A binder for this site on the ArnR1-like winged helix-turn-helix domain-containing protein of a Candidatus Bathyarchaeota archaeon had to fit a surface crowded with arginines. Their side chains are long and flexible, with a positively charged tip on a hydrocarbon stem, and burying them means replacing the water around them. All structures and binding effects described here were predicted, and none was measured.

Target sequence: MSRGVRRKTILPETAEVFYKGRWIKASEIVPERVPKTKIEEARNEIVRRVISEIQSSSESSLTRPELIKICEDVSKERGLKRRVNYRFLLERGILGRLKGTRRYFLTEKAKEIYPELFAS

Starting binder, 69 residues: SDRERLERLSRRELIRVVRRMYRRYPHEFDPNIMSVLNEPMPDDEFREFVIDNILDVLDFGIDLDRFLQ

Folding the sequences together gives this model.
């Protein structure tokens, strides 16, 4: 099975490749880097939206597709090429999945970290 | 932990794990996962994206050992 895009591993230094709309030497390809601050800003917005959505949800929780949608929306709005993954919410202890369900709930740690987002 | 095990794999090994898992669970991955495998990307960005996607699939009770060699 062929793939439409492949990362080049080794090419002659003088080889020309079509990259980002122009012909350049293979030795001139530098992978485009996404700034860490841009990713973290997106994560911060994801946190705000996730907490808001859960608080307004009749289920007081989100499914995985709902989490993915929020991450996708924030990522697109901020011009990110790849969707920011929701897993940081689990790794930072903001969300937990209830055993036996496919739903994700806010933890008490979320209130400790972001008390301002729970104001009412 | 599964994250620590995946962090020790080379980029090539991570690609192999994704391909093997994708054959079994194609709908559990980010739709762009297969195209990302071949993009010119800094290694830390690649590893973060790919490892998070693998862990998302594993969360539903899948044993990582089934996909390691």
């Amino acid at each position: 099975m062929s793939r439409g895009v492949r990362r080049k591993t080794i090419l002659p230094e003088t080889a020309e490749v079509f990259y980002k709309g122009r012909w350049i030497k293979a030795s001139e390809i530098v992978p485009e880097r996404v700034p860490k601050t841009k990713i973290e800003e997106a994560r911060n917005e994801i946190v705000r939206r996730v907490i808001s959505e859960i608080q307004s949800s009749s289920e007081s929780s989100l499914t995985r597709p709902e989490l993915i949608k929020i991450c996708e929306d924030v990522s697109k709005e901020r011009g990110l090429k790849r969707r920011v993954n929701y897993r940081f919410l689990l790794e930072r202890g903001i969300l937990g999945r209830l055993k036996g369900t496919r739903r994700y709930f806010l933890t008490e740690k979320a209130k400790e970290i972001y008390p301002e987002l729970f104001a009412s | 932990s599964d994250r620590e095990r995946l962090e020790r794999l080379s980029r090539r090994e991570l690609i192999r794990v994704v391909r093997r898992m994708y054959r079994r669970y194609p709908h559990e991955f980010d739709p762009n996962i297969m195209s990302v495998l071949n993009e010119p990307m800094p290694d830390d960005e690649f590893r973060e994206f790919v490892i998070d996607n693998i862990l998302d699939v594993l969360d539903f009770g899948i044993d990582l050992d089934r996909f390691l060699q």

## Step 1: Met34 to Lys

Changing Met34 to Lys in the binder's third helix was predicted to be damaging. Methionine had made no steady target contact, and the variant had no reliable docked position, so contacts could not explain the result. The change was dropped.

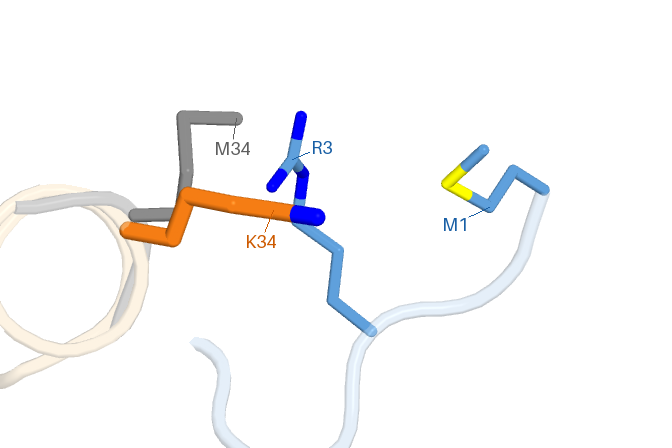
Met34 to Lys, overlaid on the earlier pose near target Met1 and Arg3, with the old side chain gray, the new orange and target residues blue. Dashes in these pictures mark polar contacts in a single prediction; the discussion ignores those that don't recur across predictions.

## Step 2: Met34 to Gln

Met34 to Gln was also predicted to be damaging, again leaving the binder's placement uncertain. Since glutamine is neutral, added charge could not account for both results. Methionine's hydrophobic side chain may have supported the binder's own fold, and it stayed.

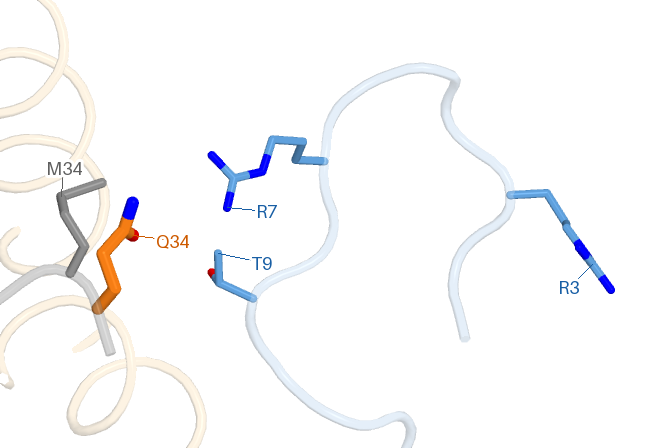
Met34 to Gln, with target Arg3, Arg7 and Thr9.

## Step 3: Glu28 to Gln

Replacing binder Glu28 with Gln was damaging in the prediction. This loop residue had formed a salt bridge and a backbone hydrogen bond with target Arg64. Glutamine has a similar shape but no charge, and no dependable pose emerged, suggesting that the charge mattered. Glu28 was retained.

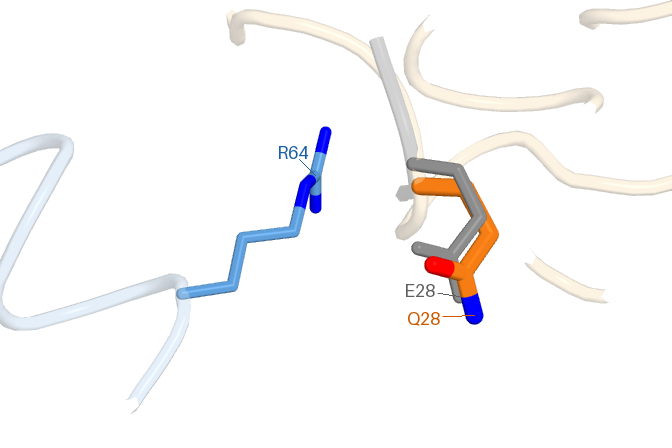
Glu28 to Gln, with target Arg64.

## Step 4: Arg3 to Asn

Arg3 to Asn, in the binder's first helix, was predicted to be severely damaging. Arginine had paired with target Glu91, an acid on this mostly basic surface. Short, neutral asparagine could not form that salt bridge, which may explain why the variant could not be placed confidently. Arginine stayed.

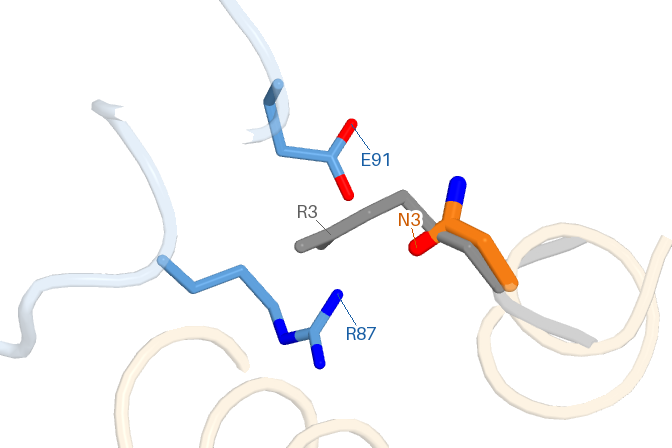
Arg3 to Asn, overlaid on the earlier pose, with target Arg87 and Glu91.

## Step 5: Asp56 to Glu

Changing Asp56 to Glu in the binder's fourth helix was predicted to be advantageous, giving a new best design so far. Aspartate had hydrogen-bonded to target Asn85, rested against Tyr86 and paired with Arg87. Glutamate kept the hydrogen bond, packed against all three, and made salt bridges with Arg64 and Arg83 instead. Its extra methylene probably brought both arginines within reach. Nearby, binder Asp59 gained hydrogen bonds to target Tyr86 and Tyr104.

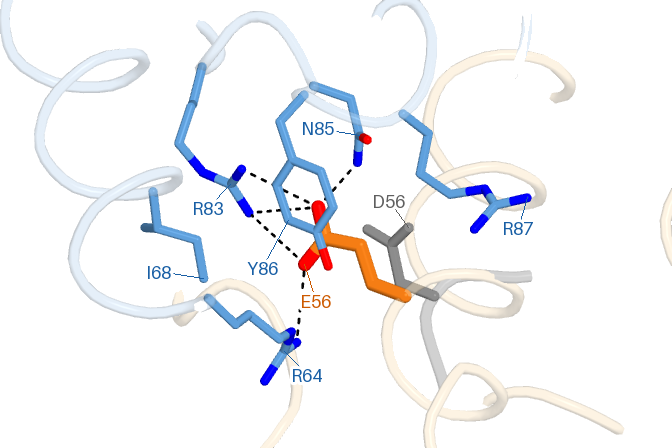
Asp56 to Glu, with target Arg64, Ile68, Arg83, Asn85, Tyr86 and Arg87.

## Step 6: Glu45 to Val

The prediction for Glu45 to Val, also in the fourth helix, was strongly damaging. Glutamate had lain against target Arg33, hydrogen-bonded to the Val34 backbone and paired with Arg82. Valine, short and nonpolar, only grazed Arg33, and the salt bridge from binder Glu48 to target Arg43 also disappeared. Glu45, which seemed to tie two target loops together, was kept.

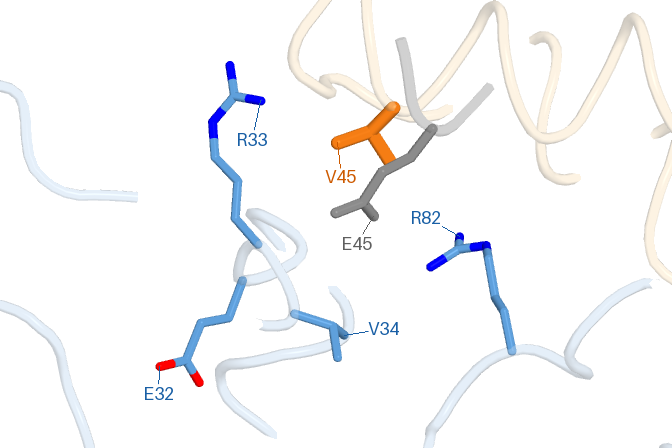
Glu45 to Val, with target Glu32, Arg33, Val34 and Arg82.

## Step 7: Met41 to Ile

Met41 to Ile, in the loop before the binder's fourth helix, was predicted to be advantageous and was carried forward. Both side chains packed against target Arg82. Binder Val36 now did so too, while Glu39 lost salt bridges to target Lys81 and Arg82. The stiffer, branched isoleucine may have shaped a better nonpolar seat for the arginine's stem.

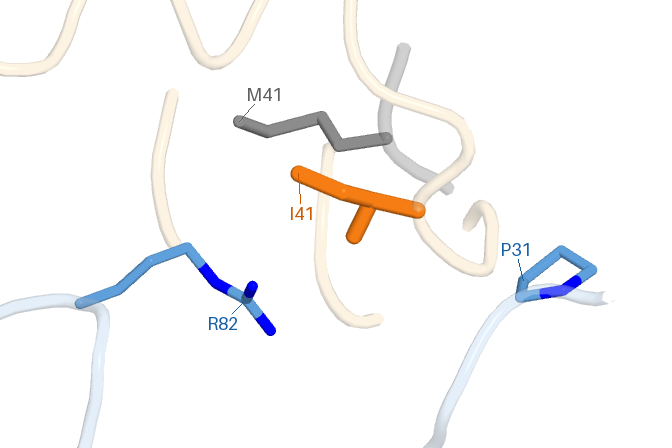
Met41 to Ile, with target Pro31 and Arg82.

## Step 8: Pro40 to Glu

Turning the neighboring Pro40 into Glu was predicted to be highly damaging. Proline had rested on target Tyr19 and Ile29, whereas glutamate found no lasting partner. Binder Val36 and Ile41 lost their packing on target Arg82, and Pro42 came away from target Pro31. The rigid ring probably held this loop in shape, and proline remained.

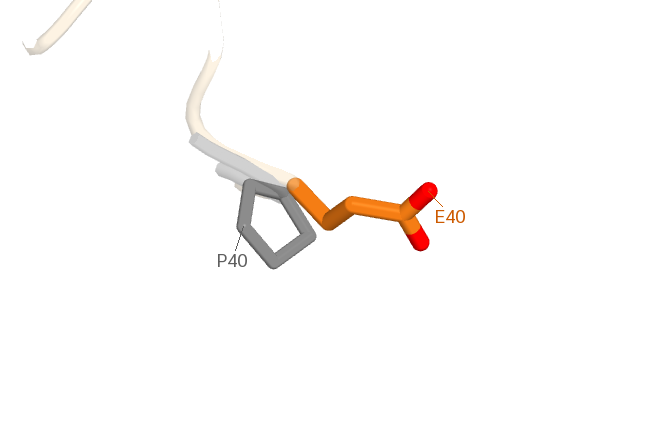
Pro40 to Glu, with the old binder overlaid on the new pose and no target residue close enough to draw.

## Step 9: Phe49 to Leu

Phe49 to Leu, in the binder's fourth helix, came out as severely damaging in the prediction and was discarded. Leucine still touched target Arg82, but binder Glu45 lost its salt bridge to that residue, and new bridges from Glu28 and Glu39 did not compensate. The flat aromatic ring may have positioned Arg82 through a cation–π interaction, which leucine cannot offer.

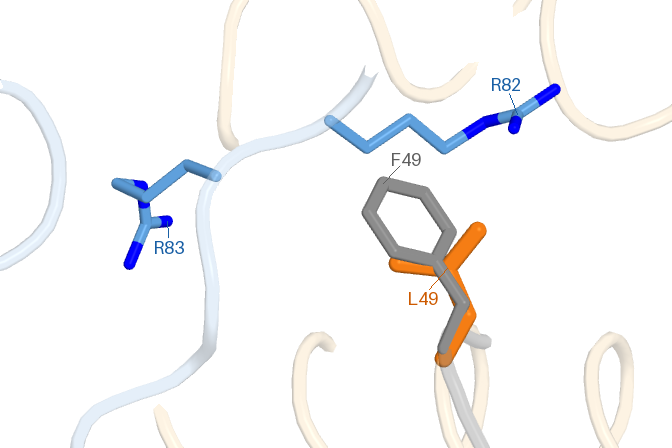
Phe49 to Leu, with target Arg82 and Arg83.

## Step 10: Asp30 to Pro

Heavy damage was predicted for Asp30 to Pro, in a binder loop. Aspartate's salt bridge with target Arg83 gave way to a glancing contact, and binder Asp59 lost its backbone hydrogen bond to target Arg97. Either the missing charge or proline's backbone constraint could have been responsible. Asp30 stayed.

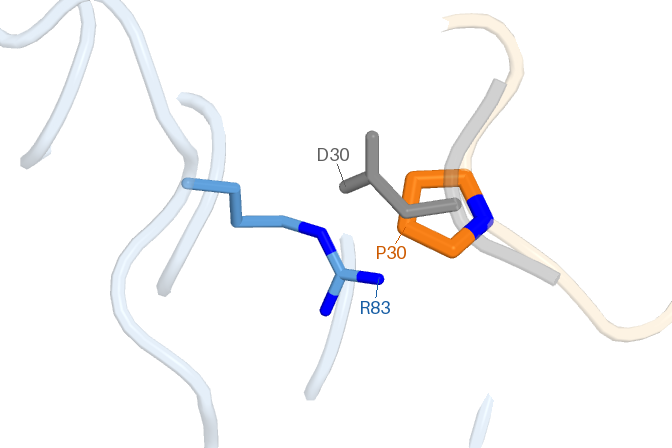
Asp30 to Pro, with target Arg83.

## Step 11: Arg19 to Gln

Arg19 to Gln, in the binder's second helix, was predicted to be advantageous and joined the best design so far. Neither residue held a steady target contact, so no new interaction explained the gain. Removing a positive charge may have eased repulsion, since Arg19 had lain near target Arg3 in the starting complex.

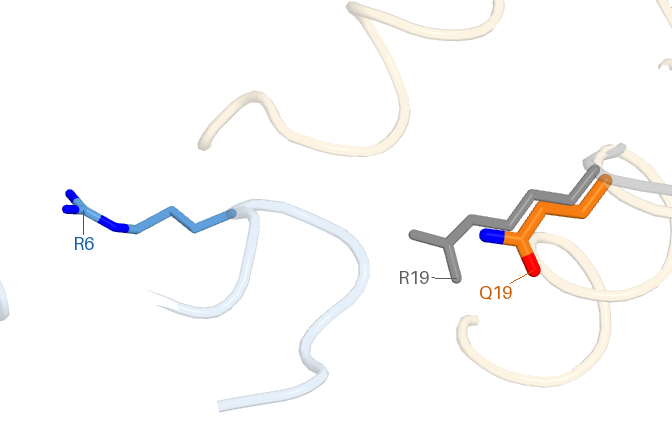
Arg19 to Gln, with target Arg6.

## Step 12: Glu28 to Arg

Reversing a charge with Glu28 to Arg was predicted to be damaging and was not adopted. Both the salt bridge and the backbone hydrogen bond to target Arg64 vanished, and the new arginine found no steady partner. Together with step 3, this pointed to a need for negative charge here.

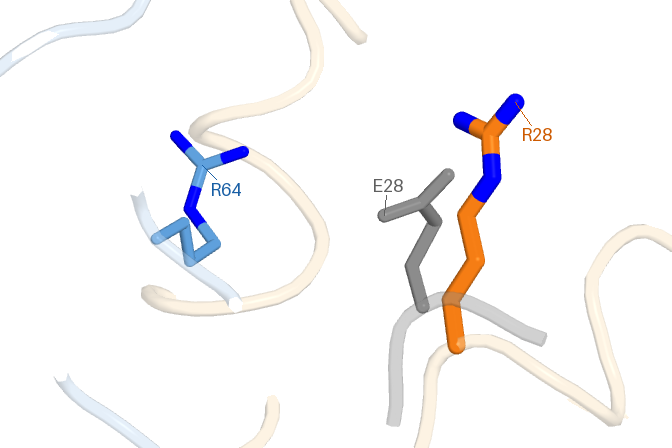
Glu28 to Arg, with target Arg64.

## Step 13: Asp59 to Arg

Asp59 to Arg, at the end of the binder's fourth helix, was predicted to be very damaging. Aspartate had provided a salt bridge to target Arg87 and a backbone hydrogen bond to Arg97. The variant docked differently, with its new arginine near the like charge of target Arg83. The reversed charge probably unsettled the original arrangement, and Asp59 was kept.

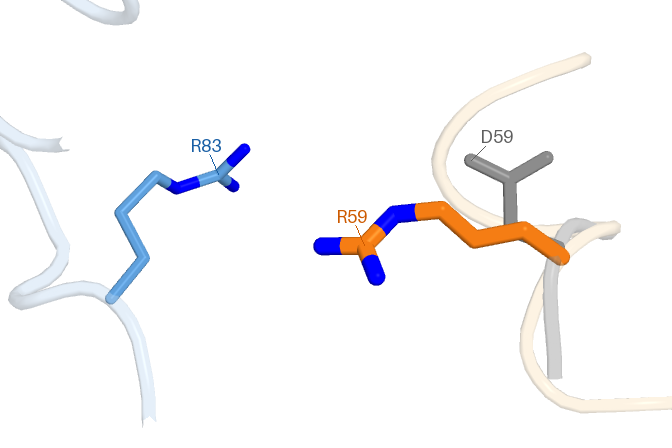
Asp59 to Arg, with the old binder overlaid on the new pose, and target Arg83.

## Step 14: Ile41 to Met

Returning binder Ile41 to Met was strongly damaging by prediction. Either residue lay against target Arg82, and methionine even restored the salt bridge from binder Glu39 to it. As in step 7, the fit of the loop seemed to matter more than that ion pair, though the contacts did not show why. Isoleucine stayed.

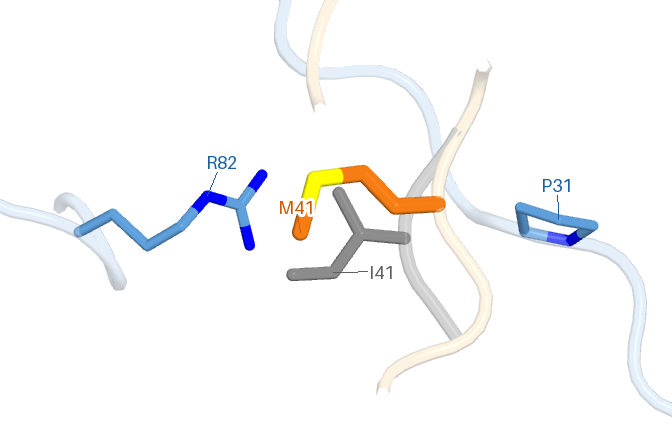
Ile41 to Met, with target Pro31 and Arg82.

## Step 15: Asn38 to Arg

Asn38 to Arg, in the binder's third helix, was predicted to be damaging and was set aside. Neither side chain touched the target steadily, and two polar contacts gained elsewhere left the loss unexplained. Extra positive charge near the target's basic N-terminal stretch was a possible cause.

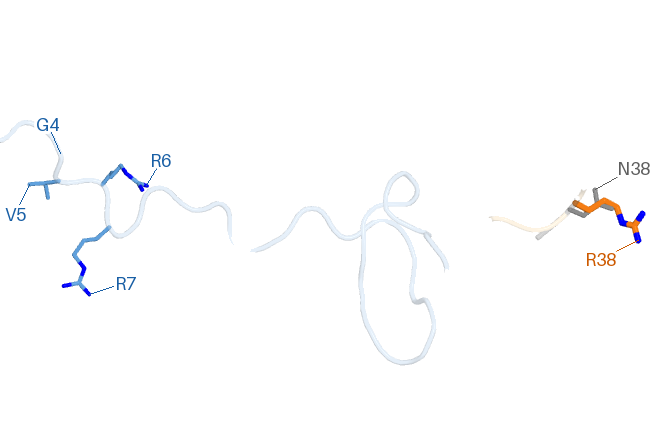
Asn38 to Arg, with target Gly4, Val5, Arg6 and Arg7.

## Step 16: Glu56 to Asp

Shortening binder Glu56 to Asp was predicted to be severely damaging, so glutamate remained. Aspartate kept the hydrogen bond to target Asn85 but exchanged the salt bridges with Arg64 and Arg83 for one with Arg87. Binder Glu45 also lost packing on target Arg33 and Val34. With charge unchanged, this supported the importance of reach.

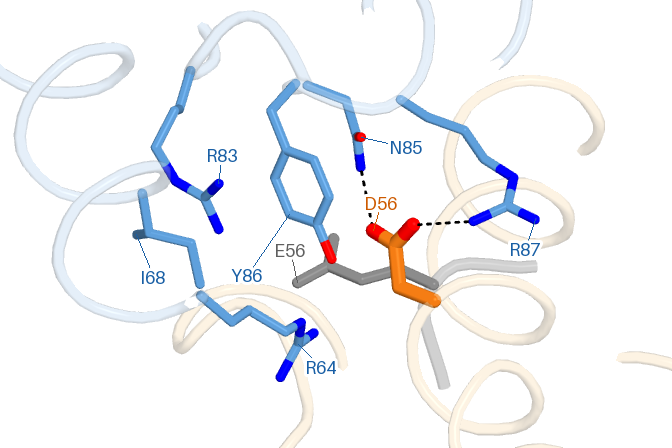
Glu56 to Asp, with target Arg64, Ile68, Arg83, Asn85, Tyr86 and Arg87.

## The resulting design

The best design overall combined Asp56 to Glu, Met41 to Ile and Arg19 to Gln. It was predicted to be far better than the start, with a confidently modelled interface.

Final binder: SDRERLERLSRRELIRVVQRMYRRYPHEFDPNIMSVLNEPIPDDEFREFVIDNILEVLDFGIDLDRFLQ

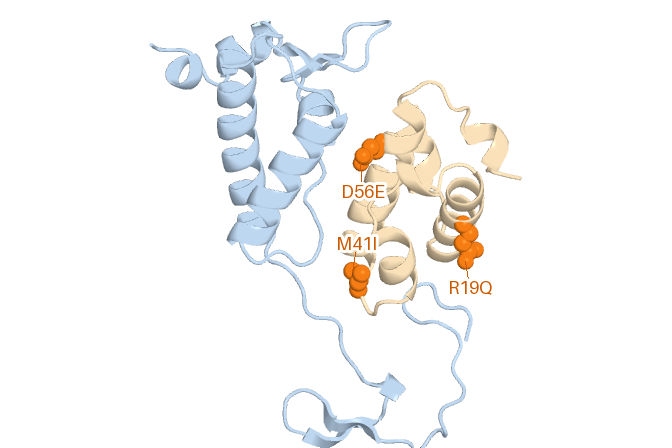
The final complex, with the target pale blue, the binder pale orange and side chains that differ from the start as orange spheres.

The predictions favored acids placed to meet particular target arginines: binder Glu28 at Arg64, Asp30 at Arg83, Glu45 at Arg82 and Asp59 at Arg87. Position 56 did better with glutamate, long enough to engage both Arg64 and Arg83. Binder Asp44 and Glu48 also formed salt bridges but were never varied. Positive charge was useful at binder Arg3, opposite target Glu91.

Shape mattered too. The predictions favored aromatic Phe49 and branched Ile41 against target Arg82, Pro40 against target Ile29, and Met34 over polar replacements. They argued against shortening Glu56, removing the paired acids, trading the loop's proline for an acid, or placing arginine at binder positions 19, 28, 38 and 59.